Researcher: The target is the ribonuclease VapC from an unclassified Opitutaceae bacterium.

Target sequence: MSYMPDTNALSAYMRGDHAGLRRRMQAAFPELCLSVIVLAEREFGVTKGTSESARLRLAELASLLPVEPWTREDAHHYAAIRHDLESKGQGIGPLDTLIAAQARRLGATLVTRNIREFGRVDGLQVVNWQD

Starting minibinder: REREIERLLKELKRRIRYIFFLFFQRYIAAQSDDDDDDDEEEADRQLRLFFRKFRRFERIVDREQRRVRRRQ

Structure prediction before any mutation:
Amino acid sequence: MSYMPDTNALSAYMRGDHAGLRRRMQAAFPELCLSVIVLAEREFGVTKGTSESARLRLAELASLLPVEPWTREDAHHYAAIRHDLESKGQGIGPLDTLIAAQARRLGATLVTRNIREFGRVDGLQVVNWQD
Amino acid sequence: REREIERLLKELKRRIRYIFFLFFQRYIAAQSDDDDDDDEEEADRQLRLFFRKFRRFERIVDREQRRVRRRQ
Repeated sequence: MSYMPDTNALSAYMRGDHAGLRRRMQAAFPELCLSVIVLAEREFGVTKGTSESARLRLAELASLLPVEPWTREDAHHYAAIRHDLESKGQGIGPLDTLIAAQARRLGATLVTRNIREFGRVDGLQVVNWQD
Repeated sequence: REREIERLLKELKRRIRYIFFLFFQRYIAAQSDDDDDDDEEEADRQLRLFFRKFRRFERIVDREQRRVRRRQ
């Protein structure tokens, strides 16, 4: 069973001020993985900022955990998720849809505070470690 | 026997990654409690040195894994 943090969960983890989140990340360490989509959003965030410390922290974390590429199979999941949600009038953000596709393809549990939105995705397990 | 060596190298790599992950976690926790800019600059230097050591270790293990695979 793999655990994949969404962008918000990874950002909260990197701030370092949430002991419960740190504890859960540590306990799940062998099953943690990083979405390349989440990493892209974090890379954009550190590019906008001026903190070399933030850049170093992101680089080190990305070296310690598996970074999952976005693949052709993920594109299939993305299209199915997007079509299902749009047909119900329940679409989520486009980057969130890419992340959900990747987590579902991998059979990973998405670690997120947005339980309501990601919970709309059939076949995706979600958990909130910031509760 | 050679499969067992391969498994031991993978386990060593996993254990070392966990140790480095624990250090990283202590580092980010300490940074959230400290607002002193001088401490942040020293911590960044230590993080760079730590990261460099980790990459060197990974290269050594990767080289040994390739050597074991060639013997098979």

Modeller: All structures and changes in binding here are computed, not measured.

Researcher: The first round is F21L+I28V, in the binder's first helix. Phe21 rests against the target's Tyr13, Met25, Gln26, Phe29, Leu32 and Leu61, and Ile28 against Tyr13 and Gly16. What is the expected effect?

Modeller: Binding is expected to diminish sharply, with no reliable placement on the target. Both swaps shrink a nonpolar side chain, which may leave this largely hydrophobic surface poorly filled.

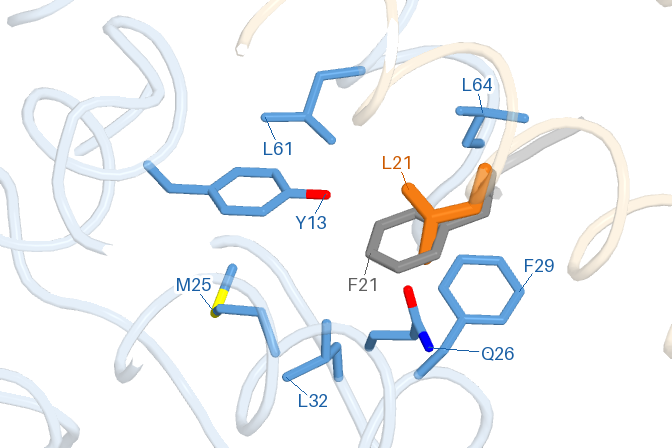
F21L beside target Tyr13, Met25 and Phe29, with the old side chain gray, the new one orange and target residues blue. Throughout, dashed lines are the polar contacts of just the one model drawn; only those that persist from model to model count as bonds in the text.

Researcher: Next is S32A+D44I+L47R. Binder Ser32 hydrogen-bonds to the target's Gly16 backbone. On the second helix, Asp44 hydrogen-bonds to target Ser53, and Leu47 meets Leu56 and Glu60. Help, hindrance or neither?

Modeller: A predicted help, so this becomes the working design. Ala32 still sits against Gly16 and Asp17, while Ile44 only grazes the target. Arg47 forms a salt bridge with Glu60, and binder Arg48 gains one with Glu52. Pairing with those acids plausibly helps, though no swap is isolated.

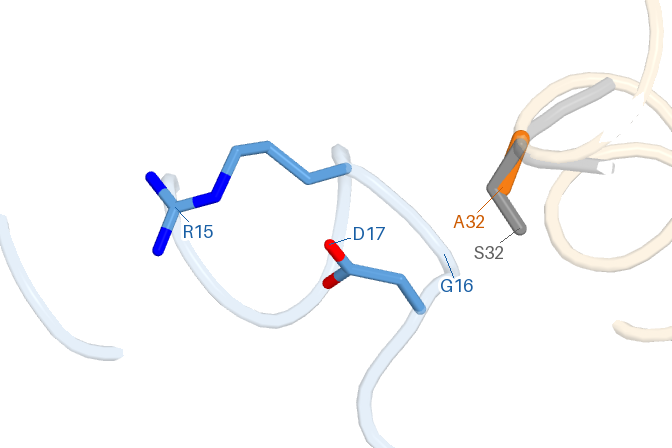
S32A with target Arg15, Gly16 and Asp17.

Researcher: Any penalty from R17D+F21M+F51M? Binder Arg17 hydrogen-bonds to the backbone of target Ser63 and Leu64, Phe21 occupies the patch around Tyr13, and Phe51 covers Ala59, Glu60 and Ser63.

Modeller: Yes, a large predicted penalty, and no trustworthy pose. Aspartate cannot donate arginine's hydrogen bonds, and flexible methionines replace two rigid rings. Any of these could contribute.

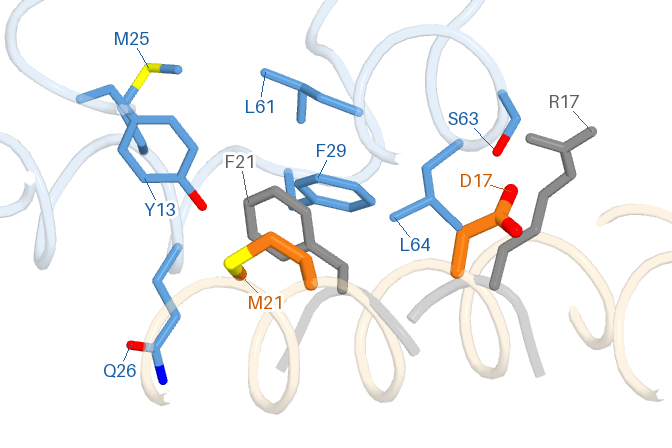
F21M and R17D with target Tyr13, Phe29, Ser63 and Leu64.

Researcher: Does Q25E+D38E+F51L undermine the working design? Binder Gln25 hydrogen-bonds to target Tyr13, Gln26 and the Arg22 backbone. Asp38, in the loop, has no lasting contact, and Phe51 lies over Ala59, Glu60 and Ser63.

Modeller: Yes, severely, by prediction. Glu25 keeps only the hydrogen bond to Tyr13, Glu38 stays clear, and Leu51 meets just Glu60. Losing glutamine's amide donor may matter, but the swaps aren't separated.

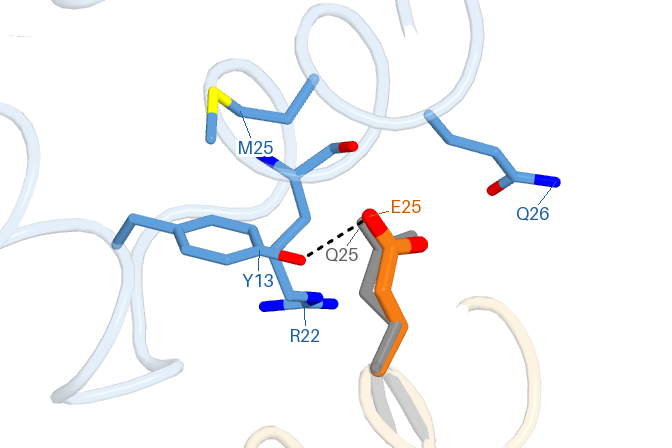
Q25E with target Tyr13, Arg22, Met25 and Gln26.

Researcher: Does I28V+R48I+F51I cost anything? Binder Ile28 touches target Tyr13, Gly16 and Arg57, Arg48 pairs with Glu52, and Phe51 spans Ala59, Glu60 and Ser63.

Modeller: Yes, much predicted binding is lost. Val28 moves to Met14, Ile48 to Leu56, Ala59 and Glu60, and Ile51 to Ser63 and Leu64. The salt bridge to Glu52 is gone, and the changed partners suggest the binder has slipped.

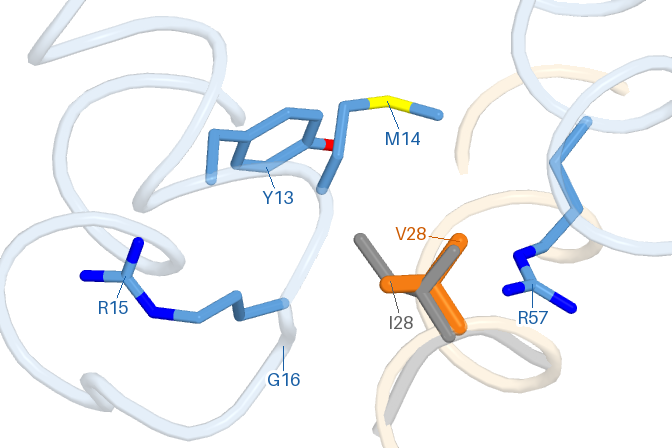
I28V with target Tyr13, Met14, Gly16 and Arg57.

Researcher: Weaker or stronger with R17N+F21L+I44T? Binder Arg17 bonds to the target backbone, Phe21 lies by Tyr13 and Phe29, and Ile44 brushes Glu52, Ser53 and Leu56.

Modeller: Much weaker in the model, with no dependable arrangement. Asparagine may be too short to reach that backbone, and leucine lacks the ring's broad face.

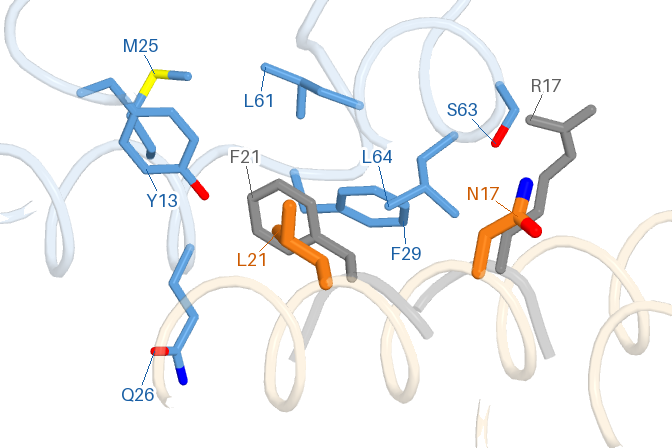
F21L and R17N with target Tyr13, Phe29, Ser63 and Leu64.

Researcher: What should I expect from I28N+A29L+F51N? Binder Ile28 meets target Tyr13, Gly16 and Arg57, Ala29 touches Arg22, and Phe51 covers Ala59, Glu60 and Ser63.

Modeller: Binding is expected to fall steeply. Both asparagines hydrogen-bond to Glu60, and Leu29 spreads onto Tyr13, Met14 and Gly16. Binder Tyr27 loses Ser53 and Arg57. The new polar bonds apparently don't repay the disturbed packing.

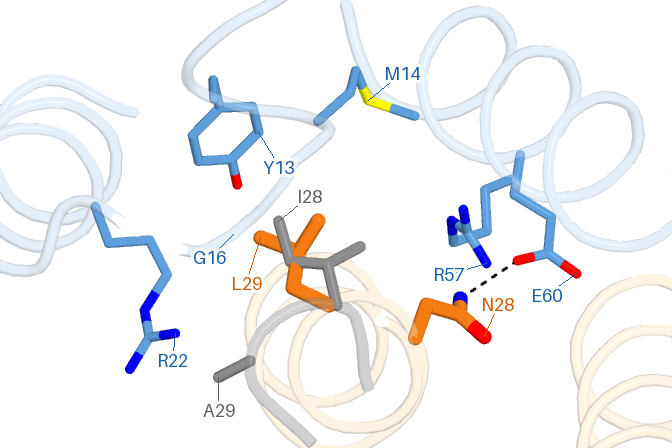
I28N and A29L with target Tyr13, Gly16, Arg22 and Glu60.

Researcher: Your verdict on R17S+R48I+R55Y? Binder Arg17 holds the backbone of target Ser63 and Leu64, Arg48 pairs with Glu52, and Arg55 skims Ser63.

Modeller: A major predicted hindrance, leaving the pose uncertain. Serine lacks arginine's reach and isoleucine its charge, so two polar anchors probably go together.

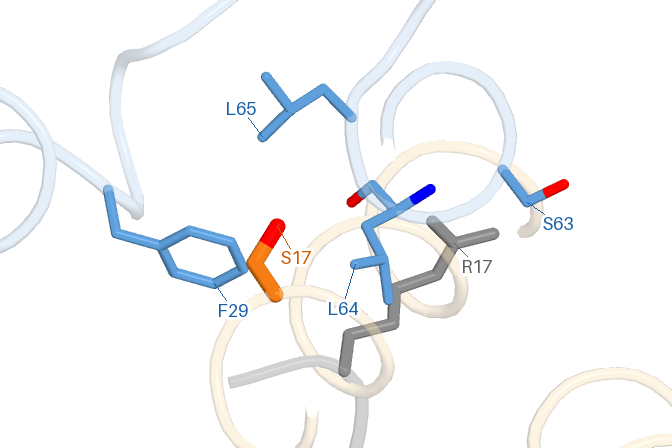
R17S, laid onto the earlier design's pose, with target Phe29, Ser63, Leu64 and Leu65.

Researcher: Any penalty from Y27E+F51L? Binder Tyr27 hydrogen-bonds to target Ser53 and leans on Arg57, while Phe51 contacts Ala59, Glu60 and Ser63.

Modeller: None; it's a predicted bonus, and both swaps enter the working design. Glu27 hardly reaches Arg57, and Leu51 keeps Ala59 and Glu60. Binder Glu40 now hydrogen-bonds to Ser53, and Phe21 gains Leu64, though Phe24 loses Met14. The helices may settle better this way. Since F51L also appears in round four, that loss probably owes more to its companions.

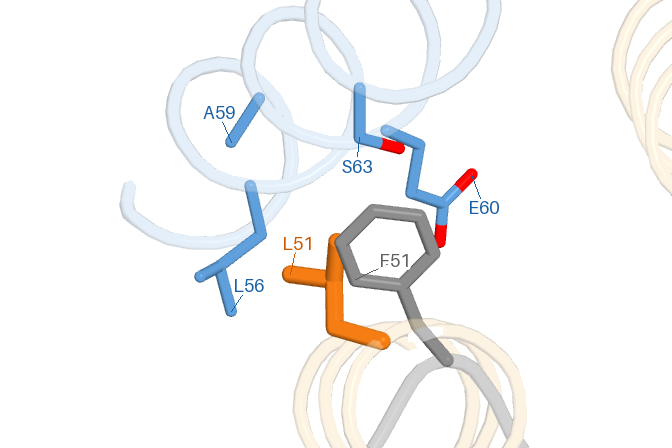
F51L with target Leu56, Ala59, Glu60 and Ser63.

Researcher: Does F21M+I28R undermine that design? Binder Phe21 touches target Tyr13, Met25, Gln26, Phe29 and Leu64, and Ile28 touches Tyr13, Gly16 and Arg57.

Modeller: Yes, the prediction is far poorer, with no convincing complex. Besides the lost ring, a positive charge would land near target Arg57, where repulsion is plausible.

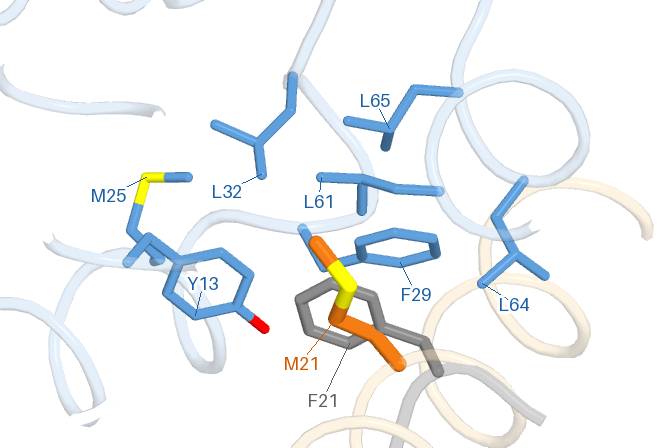
F21M with target Tyr13, Met25, Phe29 and Leu64.

Researcher: Does F21M+A29D+E58D cost us binding? Binder Phe21 has those same partners, Ala29 rests on target Arg22, and Glu58 has no regular contact.

Modeller: Yes, a great deal in the model, and no pose is credible. Aspartate could pair with Arg22 in principle, but it is a poor helix former, and two arrive as the ring leaves.

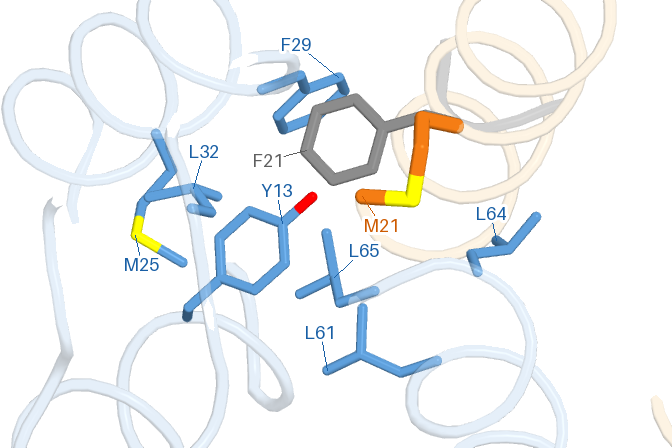
F21M among target Tyr13, Phe29, Leu32 and Leu61.

Researcher: Weaker or stronger with L22E+R47L? Binder Leu22 touches target Gln26. Arg47 lies along Leu56, close to the like-charged Arg57, and pairs with Glu60.

Modeller: Predicted to be much weaker. Glu22 scarcely meets Gln26, and Leu47 scarcely meets Glu60. Binder Tyr18, Gln25 and Glu40 also lose contacts. The salt bridge seems worth its positive neighbor, although L22E may share the blame.

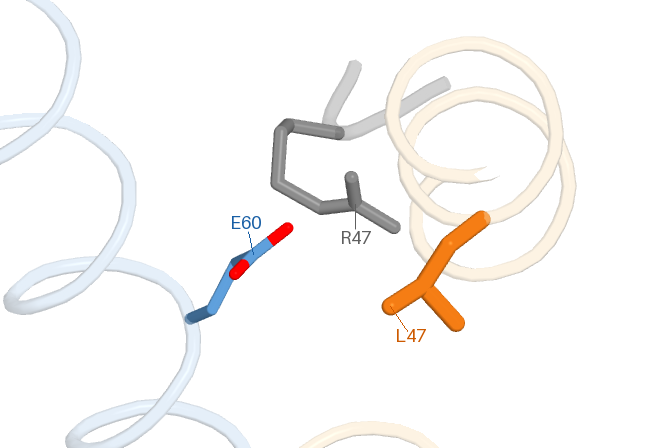
R47L, with the old binder laid onto the new pose, beside target Glu60.

Researcher: What is the expected effect of R17I+F24Y+I28L? Binder Arg17 bonds to the target backbone, Phe24 nestles among Tyr13, Arg57, Glu60, Leu61 and Leu64, and Ile28 sits by Gly16.

Modeller: Binding is expected to drop greatly, with no reliable docking. Isoleucine's side chain cannot hydrogen-bond, tyrosine may bury a hydroxyl, and leucine changes the shape at 28. Their shares are unknown.

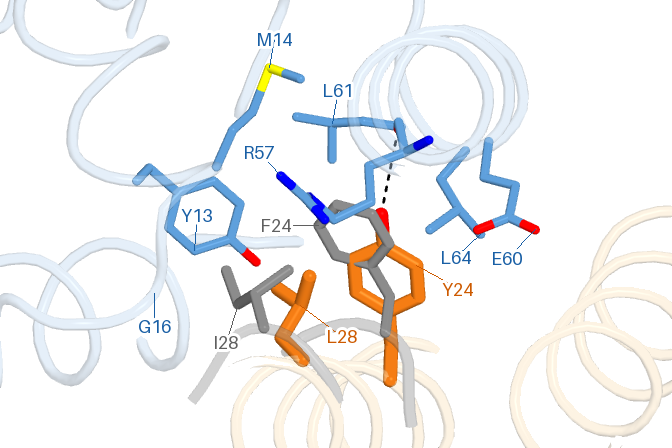
F24Y and I28L with target Tyr13, Gly16, Arg57 and Leu61.

Researcher: Is Y18R+I28R a help or a hindrance? Binder Tyr18 hydrogen-bonds to target Gln26 and lies against Phe29, while Ile28 meets Tyr13, Gly16 and Arg57.

Modeller: A large predicted hindrance, with the placement unresolved. Both swaps put charge where uncharged side chains pack, probably a poor match for the target's aromatic rings.

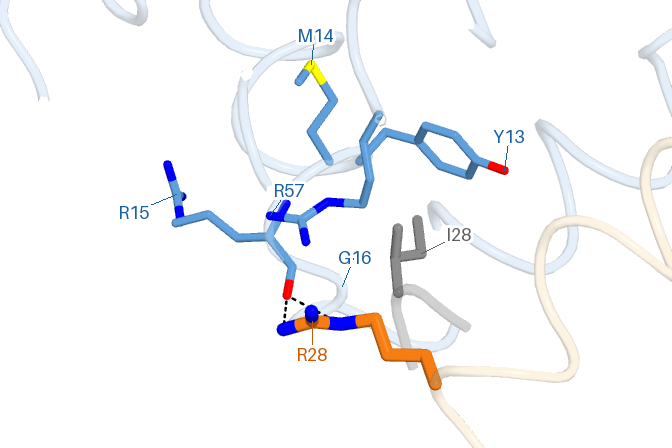
I28R with target Tyr13, Arg15, Gly16 and Arg57.

Researcher: Any penalty from F21M+F57E? Binder Phe21 sits among target Tyr13, Met25, Gln26, Phe29 and Leu64, and binder Phe57 has no persistent contact.

Modeller: Yes, a clear predicted penalty. Met21 touches Tyr13, Phe29, Leu61 and Leu64 but leaves Met25 and Gln26. Binder Tyr18 and Gln25 both lose their hydrogen bonds to Gln26. With Glu57 off the interface, this is the best hint that the ring supports its neighbors, though an effect on the binder's fold remains possible.

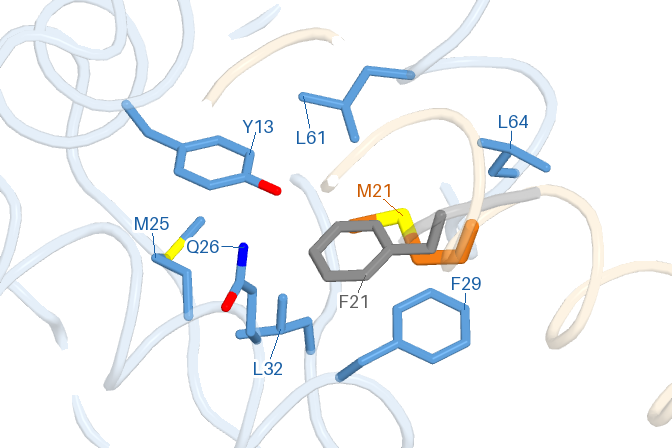
F21M with target Tyr13, Met25, Gln26 and Phe29.

Researcher: Does F21W+Q25E+R47E undermine the working design? Binder Phe21 fills that same patch, Gln25 bonds to target Tyr13, Arg22 and Gln26, and Arg47 pairs with Glu60.

Modeller: Yes, heavily, according to the model, which finds no firm pose. Tryptophan may be too bulky, Glu25 lacks the amide donor, and Glu47 would face another acid.

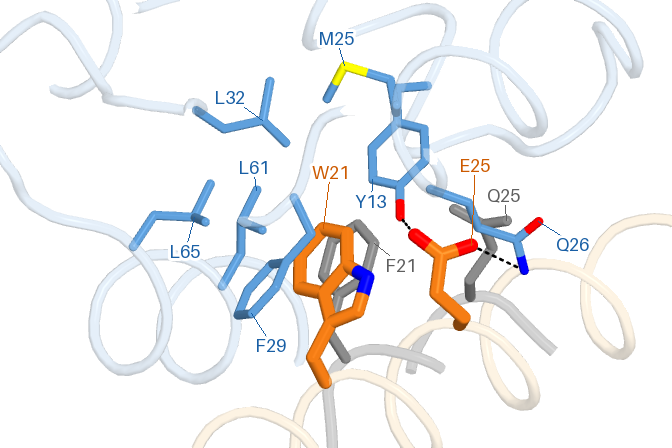
F21W and Q25E with target Tyr13, Met25, Gln26 and Phe29.

Researcher: Does I28R+E58D cost anything? Binder Ile28 contacts target Tyr13, Gly16 and Arg57, and Glu58 makes no stable contact.

Modeller: Yes, predicted binding falls a long way, without a believable pose. As position 58 is off the interface, the likelier cause is a long, charged side chain in isoleucine's compact site.

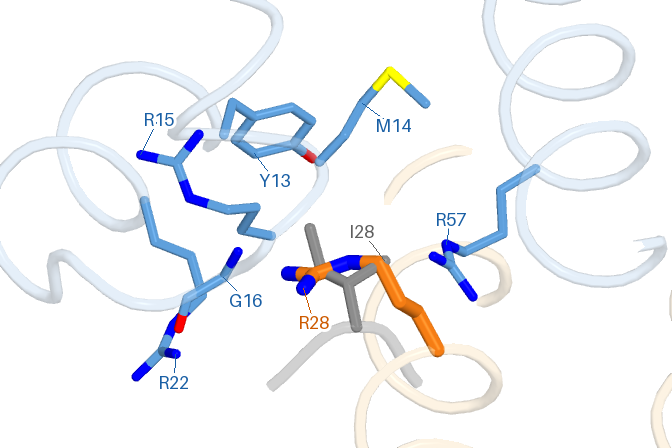
I28R with target Tyr13, Gly16, Arg22 and Arg57.

Researcher: Which design comes out best?

Modeller: The one from round nine, carrying Y27E+S32A+D44I+L47R+F51L. It is predicted to bind far better than the start, with a confidently modelled interface.

Final sequence: REREIERLLKELKRRIRYIFFLFFQREIAAQADDDDDDDEEEAIRQRRLFLRKFRRFERIVDREQRRVRRRQ

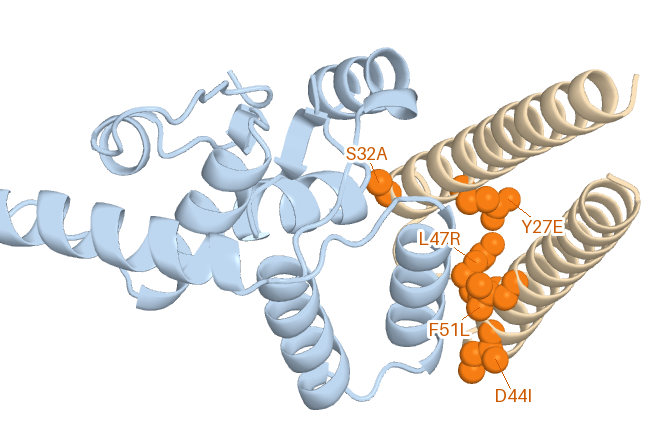
The final complex, with the target pale blue, the binder pale orange and side chains that differ from the start as orange spheres.

Researcher: What does this target want from a binder?

Modeller: The predictions favor a nonpolar core on the first helix: Phe21 and Phe24 against the target's Tyr13, Phe29 and Leu64 region, and Ile28 by Gly16. Around it they favor hydrogen bonds, from binder Arg17 to the Ser63 and Leu64 backbone, and from Tyr18 and Gln25 to Gln26. On the second helix, they favor Arg47 and Arg48 opposite target Glu60 and Glu52, with Glu40 reaching Ser53 and leucine sufficing at 51.

They disfavor resizing Phe21, putting charge or polarity at 28, making 25 acidic, and removing those arginines. Every round combines swaps, so each single-position preference is an inference.